# Edits to a minibinder against a bacterial metal-sulfur cluster assembly factor

Target, a bacterial metal-sulfur cluster assembly factor: MPMNEEQIMTALEEVIDPEIGINIVDLGLVYGIEDKGNGNVVVEMTLTIPECPLVDQIVADVKKAAESVEEIEQAEVKLVFEPKWTPALISDDAREQIRARQMSAT

Starting binder: RSLEEREDEIFDKYYAKFRRVRKSMDEYYAYAEKKMEADENSPEVEKMMKEYYEIYLKVMRILALKMLVELLDVLEANN

Folding the sequences together gives this model.
């Protein structure tokens, strides 16, 4: 089951936070993936901007992406707000993307 | 001030802005729902909602970019 976590994380890189425009893995929003057995997983994640009106879209996209991985029968999404999200979780690639957008927005 | 305190000031500034933009979206969608009740299956209402959603996303992404830049500036200066 640990090997499926890496495949799930790769699939989740396709999920974009619609209000930010950067994928949820690079933003550091995925806190973990819990194996419930029998192809059932729970994706534990947070949001950078709480009270997001598009949260249902994000949750549906995460569920769909996780379920696209072979051997996953069902994914549940668990939204958590502890620990509090911090910008230190943003990947180096996403930081480069943010800085590039900053330069072009002048 | 600590790193956490500086980050919290930035979050507070931008969360107020996010709430204003989201409130505007909620009000617009409430208006669109009222028109939908009066003119069922209106292509005009569907177009209004799509156009507003795209504007909403552009505004949110500009604000989110500004917030992320400020947060990264504080984080990197602390290193």
């Amino acid at each position: 089951m640990p090997m499926n976590e890496e495949q799930i994380m790769t699939a989740l890189e396709e999920v974009i936070d619609p209000e930010i425009g950067i994928n949820i893995v690079d933003l550091g929003l995925v806190y973990g993936i819990e194996d419930k057995g029998n192809g059932n997983v729970v994706v534990e994640m947070t949001l950078t901007i709480p009270e997001c009106p598009l949260v249902d879209q994000i949750v549906a996209d995460v569920k769909k992406a996780a379920e696209s991985v072979e051997e996953i029968e069902q994914a549940e999404v668990k939204l958590v707000f502890e620990p509090k999200w911090t910008p230190a979780l943003i990947s180096d690639d996403a930081r480069e993307q943010i800085r590039a957008r900053q330069m072009s927005a002048t | 001030r600590s790193l956490e305190e500086r980050e919290d000031e930035i979050f507070d500034k931008y969360y107020a802005k996010f709430r204003r933009v989201r409130k505007s979206m909620d009000e617009y969608y409430a208006y669109a729902e009222k028109k939908m009740e009066a003119d069922e299956n209106s292509p005009e209402v569907e177009k209004m909602m799509k156009e507003y959603y795209e504007i909403y996303l552009k505004v949110m992404r500009i604000l989110a970019l500004k917030m992320l830049v400020e947060l990264l500036d504080v984080l990197e200066a602390n290193n």

All structures and binding outcomes described here were predicted by computation, and none was measured.

## Trial 1: F11L, Y53H, L72F

With F11L, Y53H and L72F, the binder was predicted to bind worse than the starting design. F11 had rested against target K84 and W85, whereas the smaller leucine only grazed K84. H53 kept tyrosine's contact with target L54 but lost its hydrogen bond to Q57. F72 added target I90 and R99 to its contacts, but the set was not carried forward.

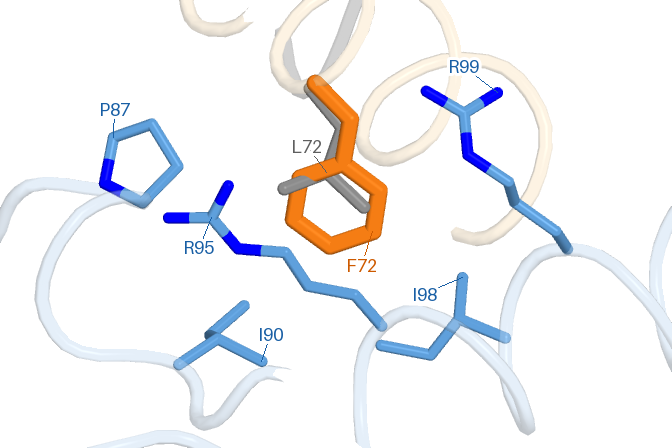
L72F near target I90, R95, I98 and R99, with the old side chain gray, the new one orange and target residues blue. Each close-up shows one of several predicted models, with close polar atoms joined by dashes; the text follows the consensus of the predictions, so the two can differ.

## Trial 2: D39G, Y53F, L57I

D39G, Y53F and L57I left predicted affinity about level, and the starting design remained the current lead. Binder position 39 lay in a loop outside the interface. Lacking a hydroxyl, F53 lost the hydrogen bond to target Q57, while position 57 switched from target P18 to L54. The Q57 bond therefore seemed dispensable here.

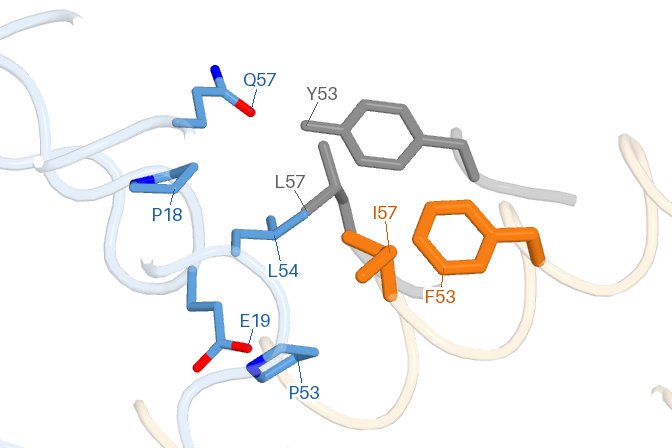
L57I and Y53F with target P18, L54 and Q57.

## Trial 3: F18Y, Y56W, L68I

The combination of F18Y, Y56W and L68I scored about the same as the current lead and was not kept. Y18 gained a hydrogen bond to target E19, while W56 gave one up and lay against P53. I68 added target I20 and W85 to its I98 contact. Binder R22 lost its salt bridge to E19, so gains and losses may have cancelled.

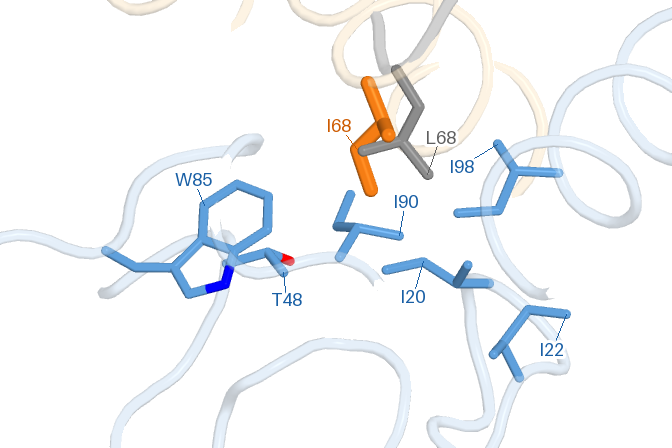
L68I among target I20, W85 and I98.

## Trial 4: F18L, A64P, L65A

F18L, A64P and L65A were disfavored by the calculation. L18 still met target I49, but alanine at 65 could not reach I98 and R101 as leucine had. Position 64 moved from target I20 to E19, and its proline, lacking a backbone amide hydrogen, may have strained the second helix.

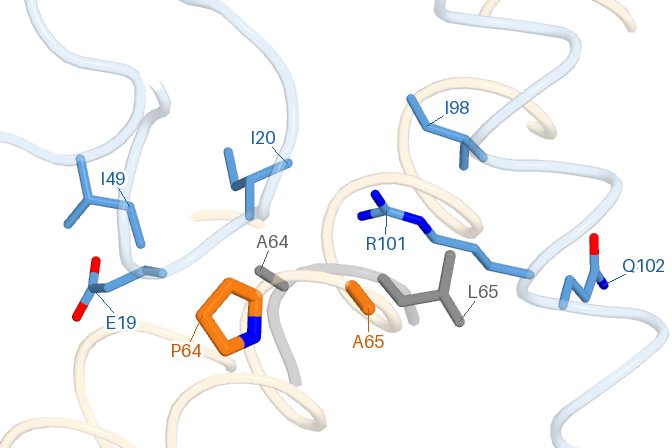
A64P and L65A with target E19, I20, I98 and R101.

## Trial 5: E7I, D26R, A64M

After E7I, D26R and A64M, predicted affinity rose, and this design became the current lead. Alanine at 64 had touched only target I20, whereas the long, flexible methionine spanned E19, I20 and I49. I7 offered target P87 a nonpolar partner in place of glutamate. R26 brushed target E51 and P53, replacing a noncontacting aspartate with a charge better suited to E51. Any of the three could have contributed.

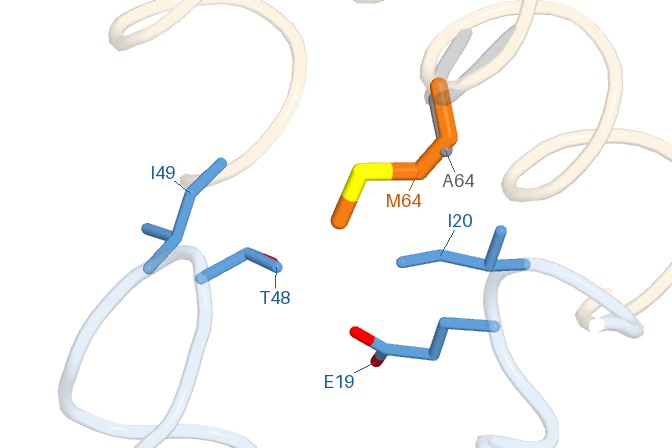
A64M beside target E19, I20 and I49.

## Trial 6: E4K, L71I, E76G

E4K, L71I and E76G scored far below the current lead. Position 4 stayed clear of the target, and position 71 still met target P87. Glycine at 76 removed the salt bridge to target R99 and may have loosened the helix end. Binder I7 and D8 also lost their contacts with target P87 and K84.

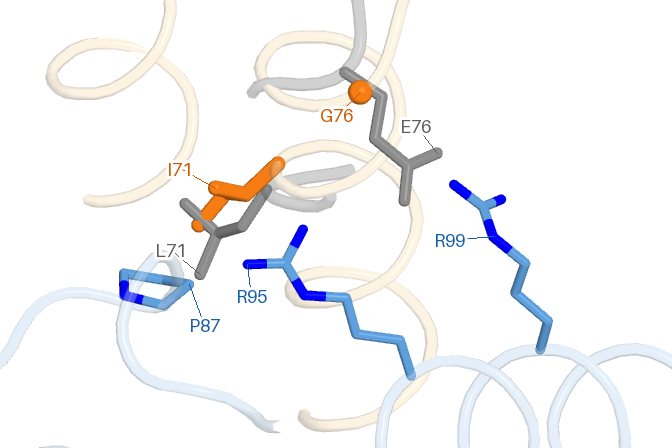
L71I and E76G with target P87, R95 and R99.

## Trial 7: Y56A, L68I, V69L

The design carrying Y56A, L68I and V69L was predicted to bind far worse, and it could not be placed reliably on the target. Previously, Y56 had hydrogen-bonded to target E19, L68 had met I20 and I98, and V69 had met Q102. Because L68I had been tolerated in trial 3, suspicion fell on the other edits, particularly the loss of the ring at 56.

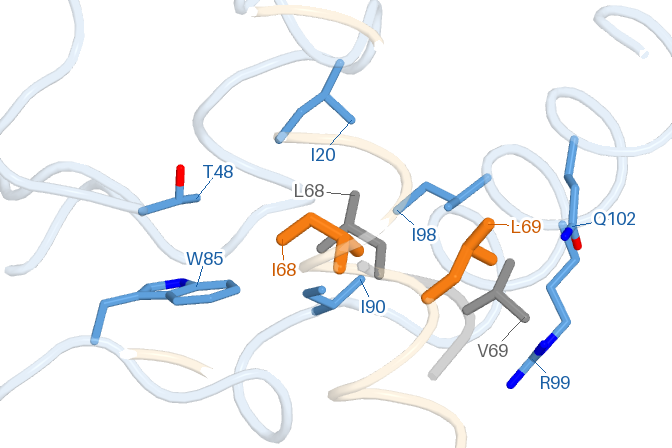
L68I and V69L with target I20, I98 and Q102.

## Trial 8: I7T, F18Y, L68R

I7T, F18Y and L68R sent predicted affinity sharply down and left the binding mode uncertain. The replaced residues had made nonpolar contacts, I7 with target P87, F18 with I49, and L68 with I20 and I98. F18Y had been tolerated earlier, so a likelier cause was the charge introduced between two target isoleucines, perhaps compounded by the polar T7.

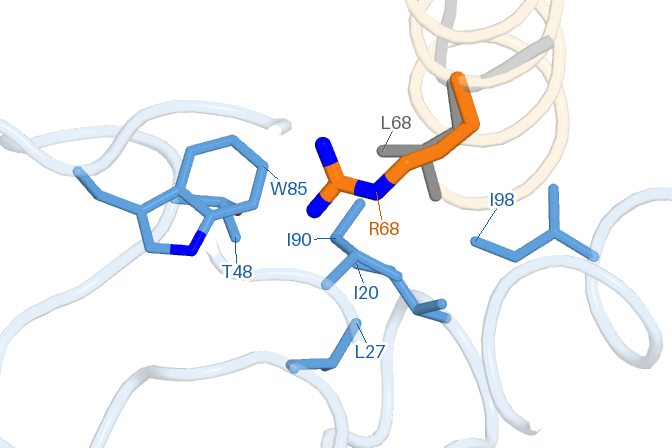
L68R near target I20, W85 and I98.

## Trial 9: R61F, L75E, E76Q

The calculation disfavored R61F, L75E and E76Q. F61 stayed against target E19 and I20 but lost arginine's hydrogen bond to the P18 backbone. Position 75 traded a nonpolar contact with target A88 for a salt bridge to R95, and Q76 reduced the R99 salt bridge to a neutral hydrogen bond. The new ion pair apparently did not repay these losses.

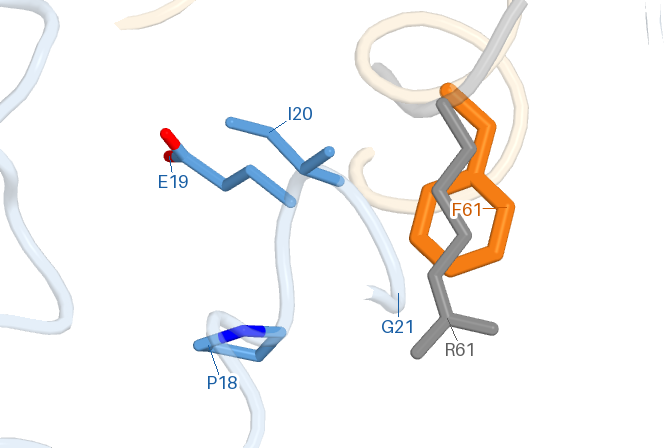
R61F beside target P18, E19 and I20.

## Trial 10: R22A, M60F, V69K

With R22A, M60F and V69K, the binder scored far below the current lead. R22 had formed a salt bridge with target E19, hydrogen-bonded to the P50 backbone and lain against C52 and P53. Alanine kept none of this, a plausible cause of the drop. F60 and K69 reached more of the target, but binder Y53 and Y56 lost their hydrogen bonds.

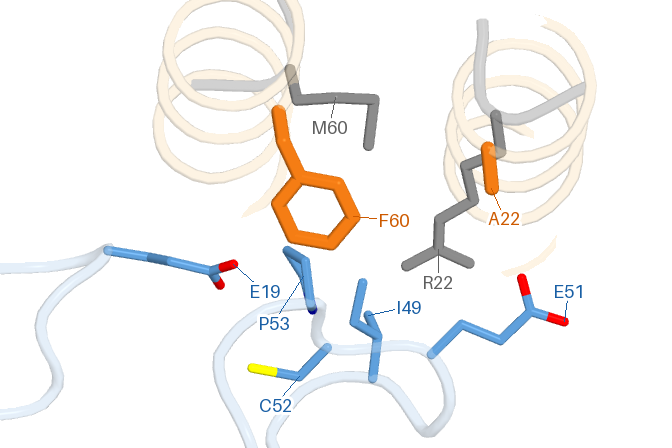
R22A and M60F with target E19, I49, C52 and P53, the old binder overlaid on the new pose.

## Trial 11: F18M, M25E, L71V

Predicted affinity fell steeply with F18M, M25E and L71V. M18 only skimmed target I49, and the charged E25 gave up methionine's light contact with the nonpolar P53 and L54. V71 still touched target P87, but binder I7 no longer did, and R22 lost its bonds to target E19 and P50.

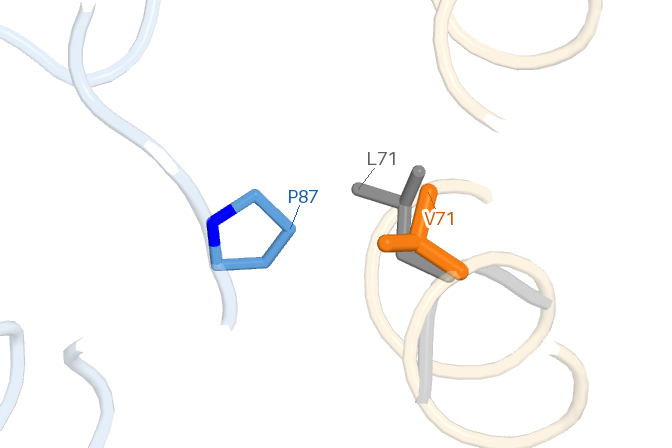
L71V next to target P87.

## Trial 12: L57F, M60K, L75I

L57F, M60K and L75I yielded a design predicted to bind worse. F57 left target P18 for L54, and I75 added P87 to its A88 contact. K60 formed a salt bridge with target E19, while binder R22 switched from E19 to E51. The lysine may thus have displaced an existing partner instead of adding support.

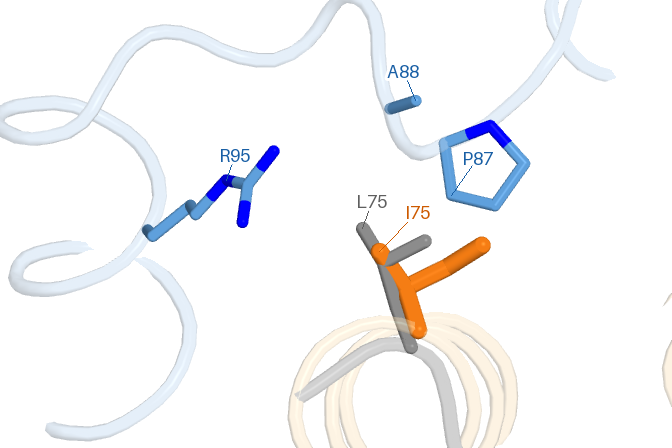
L75I with target P87, A88 and R95.

## Trial 13: E4Y, L65S, L71I

E4Y, L65S and L71I scored below the current lead. Position 4 again made no lasting contact, and I71 stayed on target P87 while binder I7 lost it. The small, polar S65 barely reached target I98 and R101. Together with trial 4, this suggested that position 65 needed a sizeable nonpolar side chain.

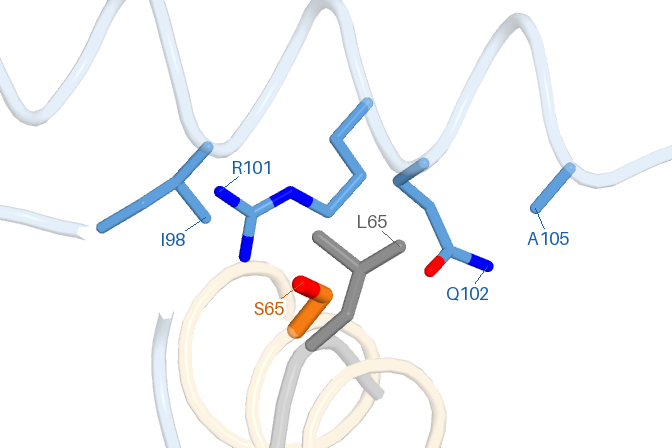
L65S facing target I98, R101 and Q102.

## Trial 14: F18I, M25Y, Y29Q

The binder with F18I, M25Y and Y29Q was predicted to bind better and became the current lead. Methionine at 25 had only brushed target P53 and L54, whereas tyrosine lay against both, its ring a good match for proline and leucine. I18 preserved the contact with target I49, and Q29 came lightly onto P53. Y25 offered the clearest explanation, though it was not tested alone.

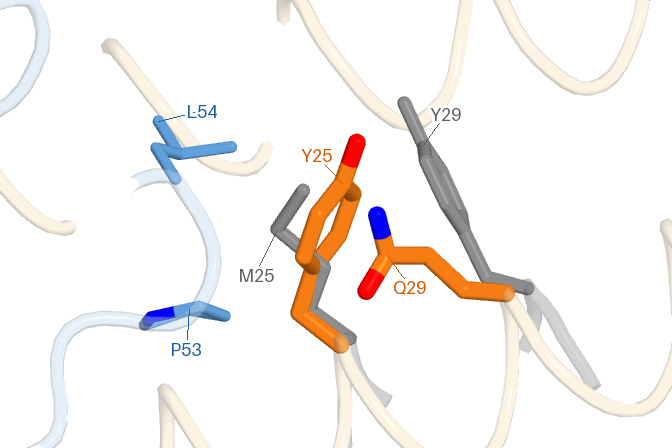
M25Y and Y29Q beside target P53 and L54.

## Trial 15: A16P, Y56F, V69G

A16P, Y56F and V69G made little predicted difference and were not adopted. Position 16 stayed outside the interface. F56 lost the hydrogen bond to target E19 but kept its contacts with E19 and L54 and added P53, suggesting that the ring mattered more than the hydroxyl. G69 exchanged contact with target Q102 for a backbone hydrogen bond to R99.

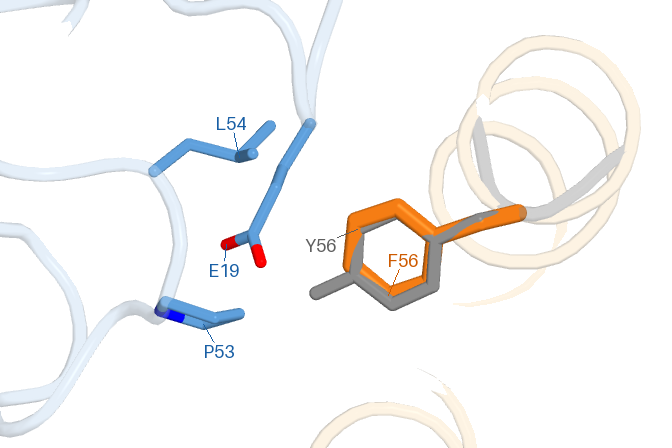
Y56F with target E19, P53 and L54.

## Trial 16: M64N, V69N, L72W

M64N, V69N and L72W were strongly disfavored by the calculation. N64 hydrogen-bonded to the target E19 backbone, and N69 to R99 and the I98 backbone. However, W72 left target I98 for I90, and binder L68 lost target I20. The new polar bonds probably could not compensate for poorer nonpolar packing.

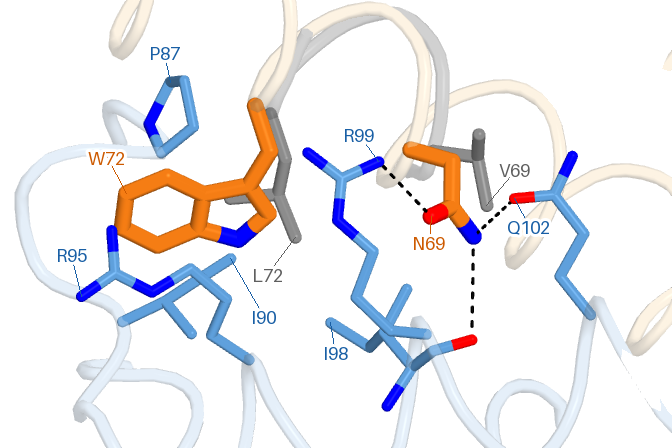
L72W and V69N with target I90, R95, I98 and R99.

## Final design

The best design came from trial 14 and carried E7I, F18I, M25Y, D26R, Y29Q and A64M. It was predicted to bind far better than the starting design, with a confidently modelled interface.

Final binder: RSLEERIDEIFDKYYAKIRRVRKSYREYQAYAEKKMEADENSPEVEKMMKEYYEIYLKVMRILMLKMLVELLDVLEANN

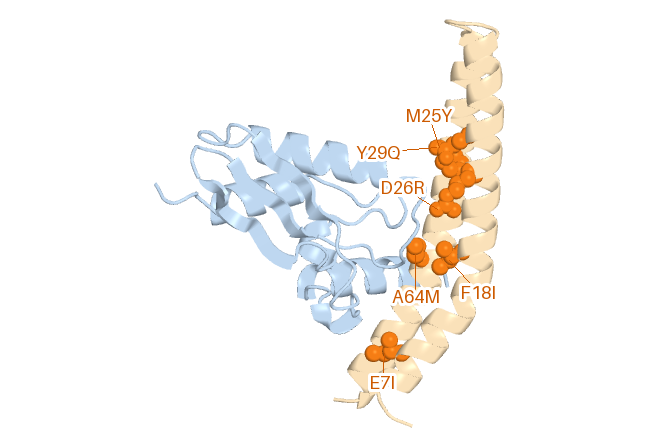
The final complex, with the target pale blue, the binder pale orange and the side chains changed from the start as orange spheres.

## What the predictions favored for this target

The predictions favored broad nonpolar coverage of the target's loops, although edits came in groups and individual preferences remained inferences. Binder I18 and M67 met target I49, M64 covered E19 and I20, and Y25 covered P53 and L54. Position 56 accepted each aromatic residue tried. Binder I7, L71 and L75 surrounded target P87, while leucines at 65, 68 and 72 gathered around target I98.

The favored designs also kept well-placed charges: binder R22 at target E19 and the P50 backbone, R61 at the P18 backbone, and D8, D73 and E76 opposite target K84 and R99.

The changes to avoid were those seen only in disfavored designs: shrinking binder positions 22, 56 or 65, placing a charge at 25, 60, 68 or 75, using proline or asparagine at 64, β-branched residues at 71 or aromatic rings at 72, and removing the acid at 76. Extra hydrogen bonds or salt bridges did not raise predicted affinity when established packing was lost alongside them.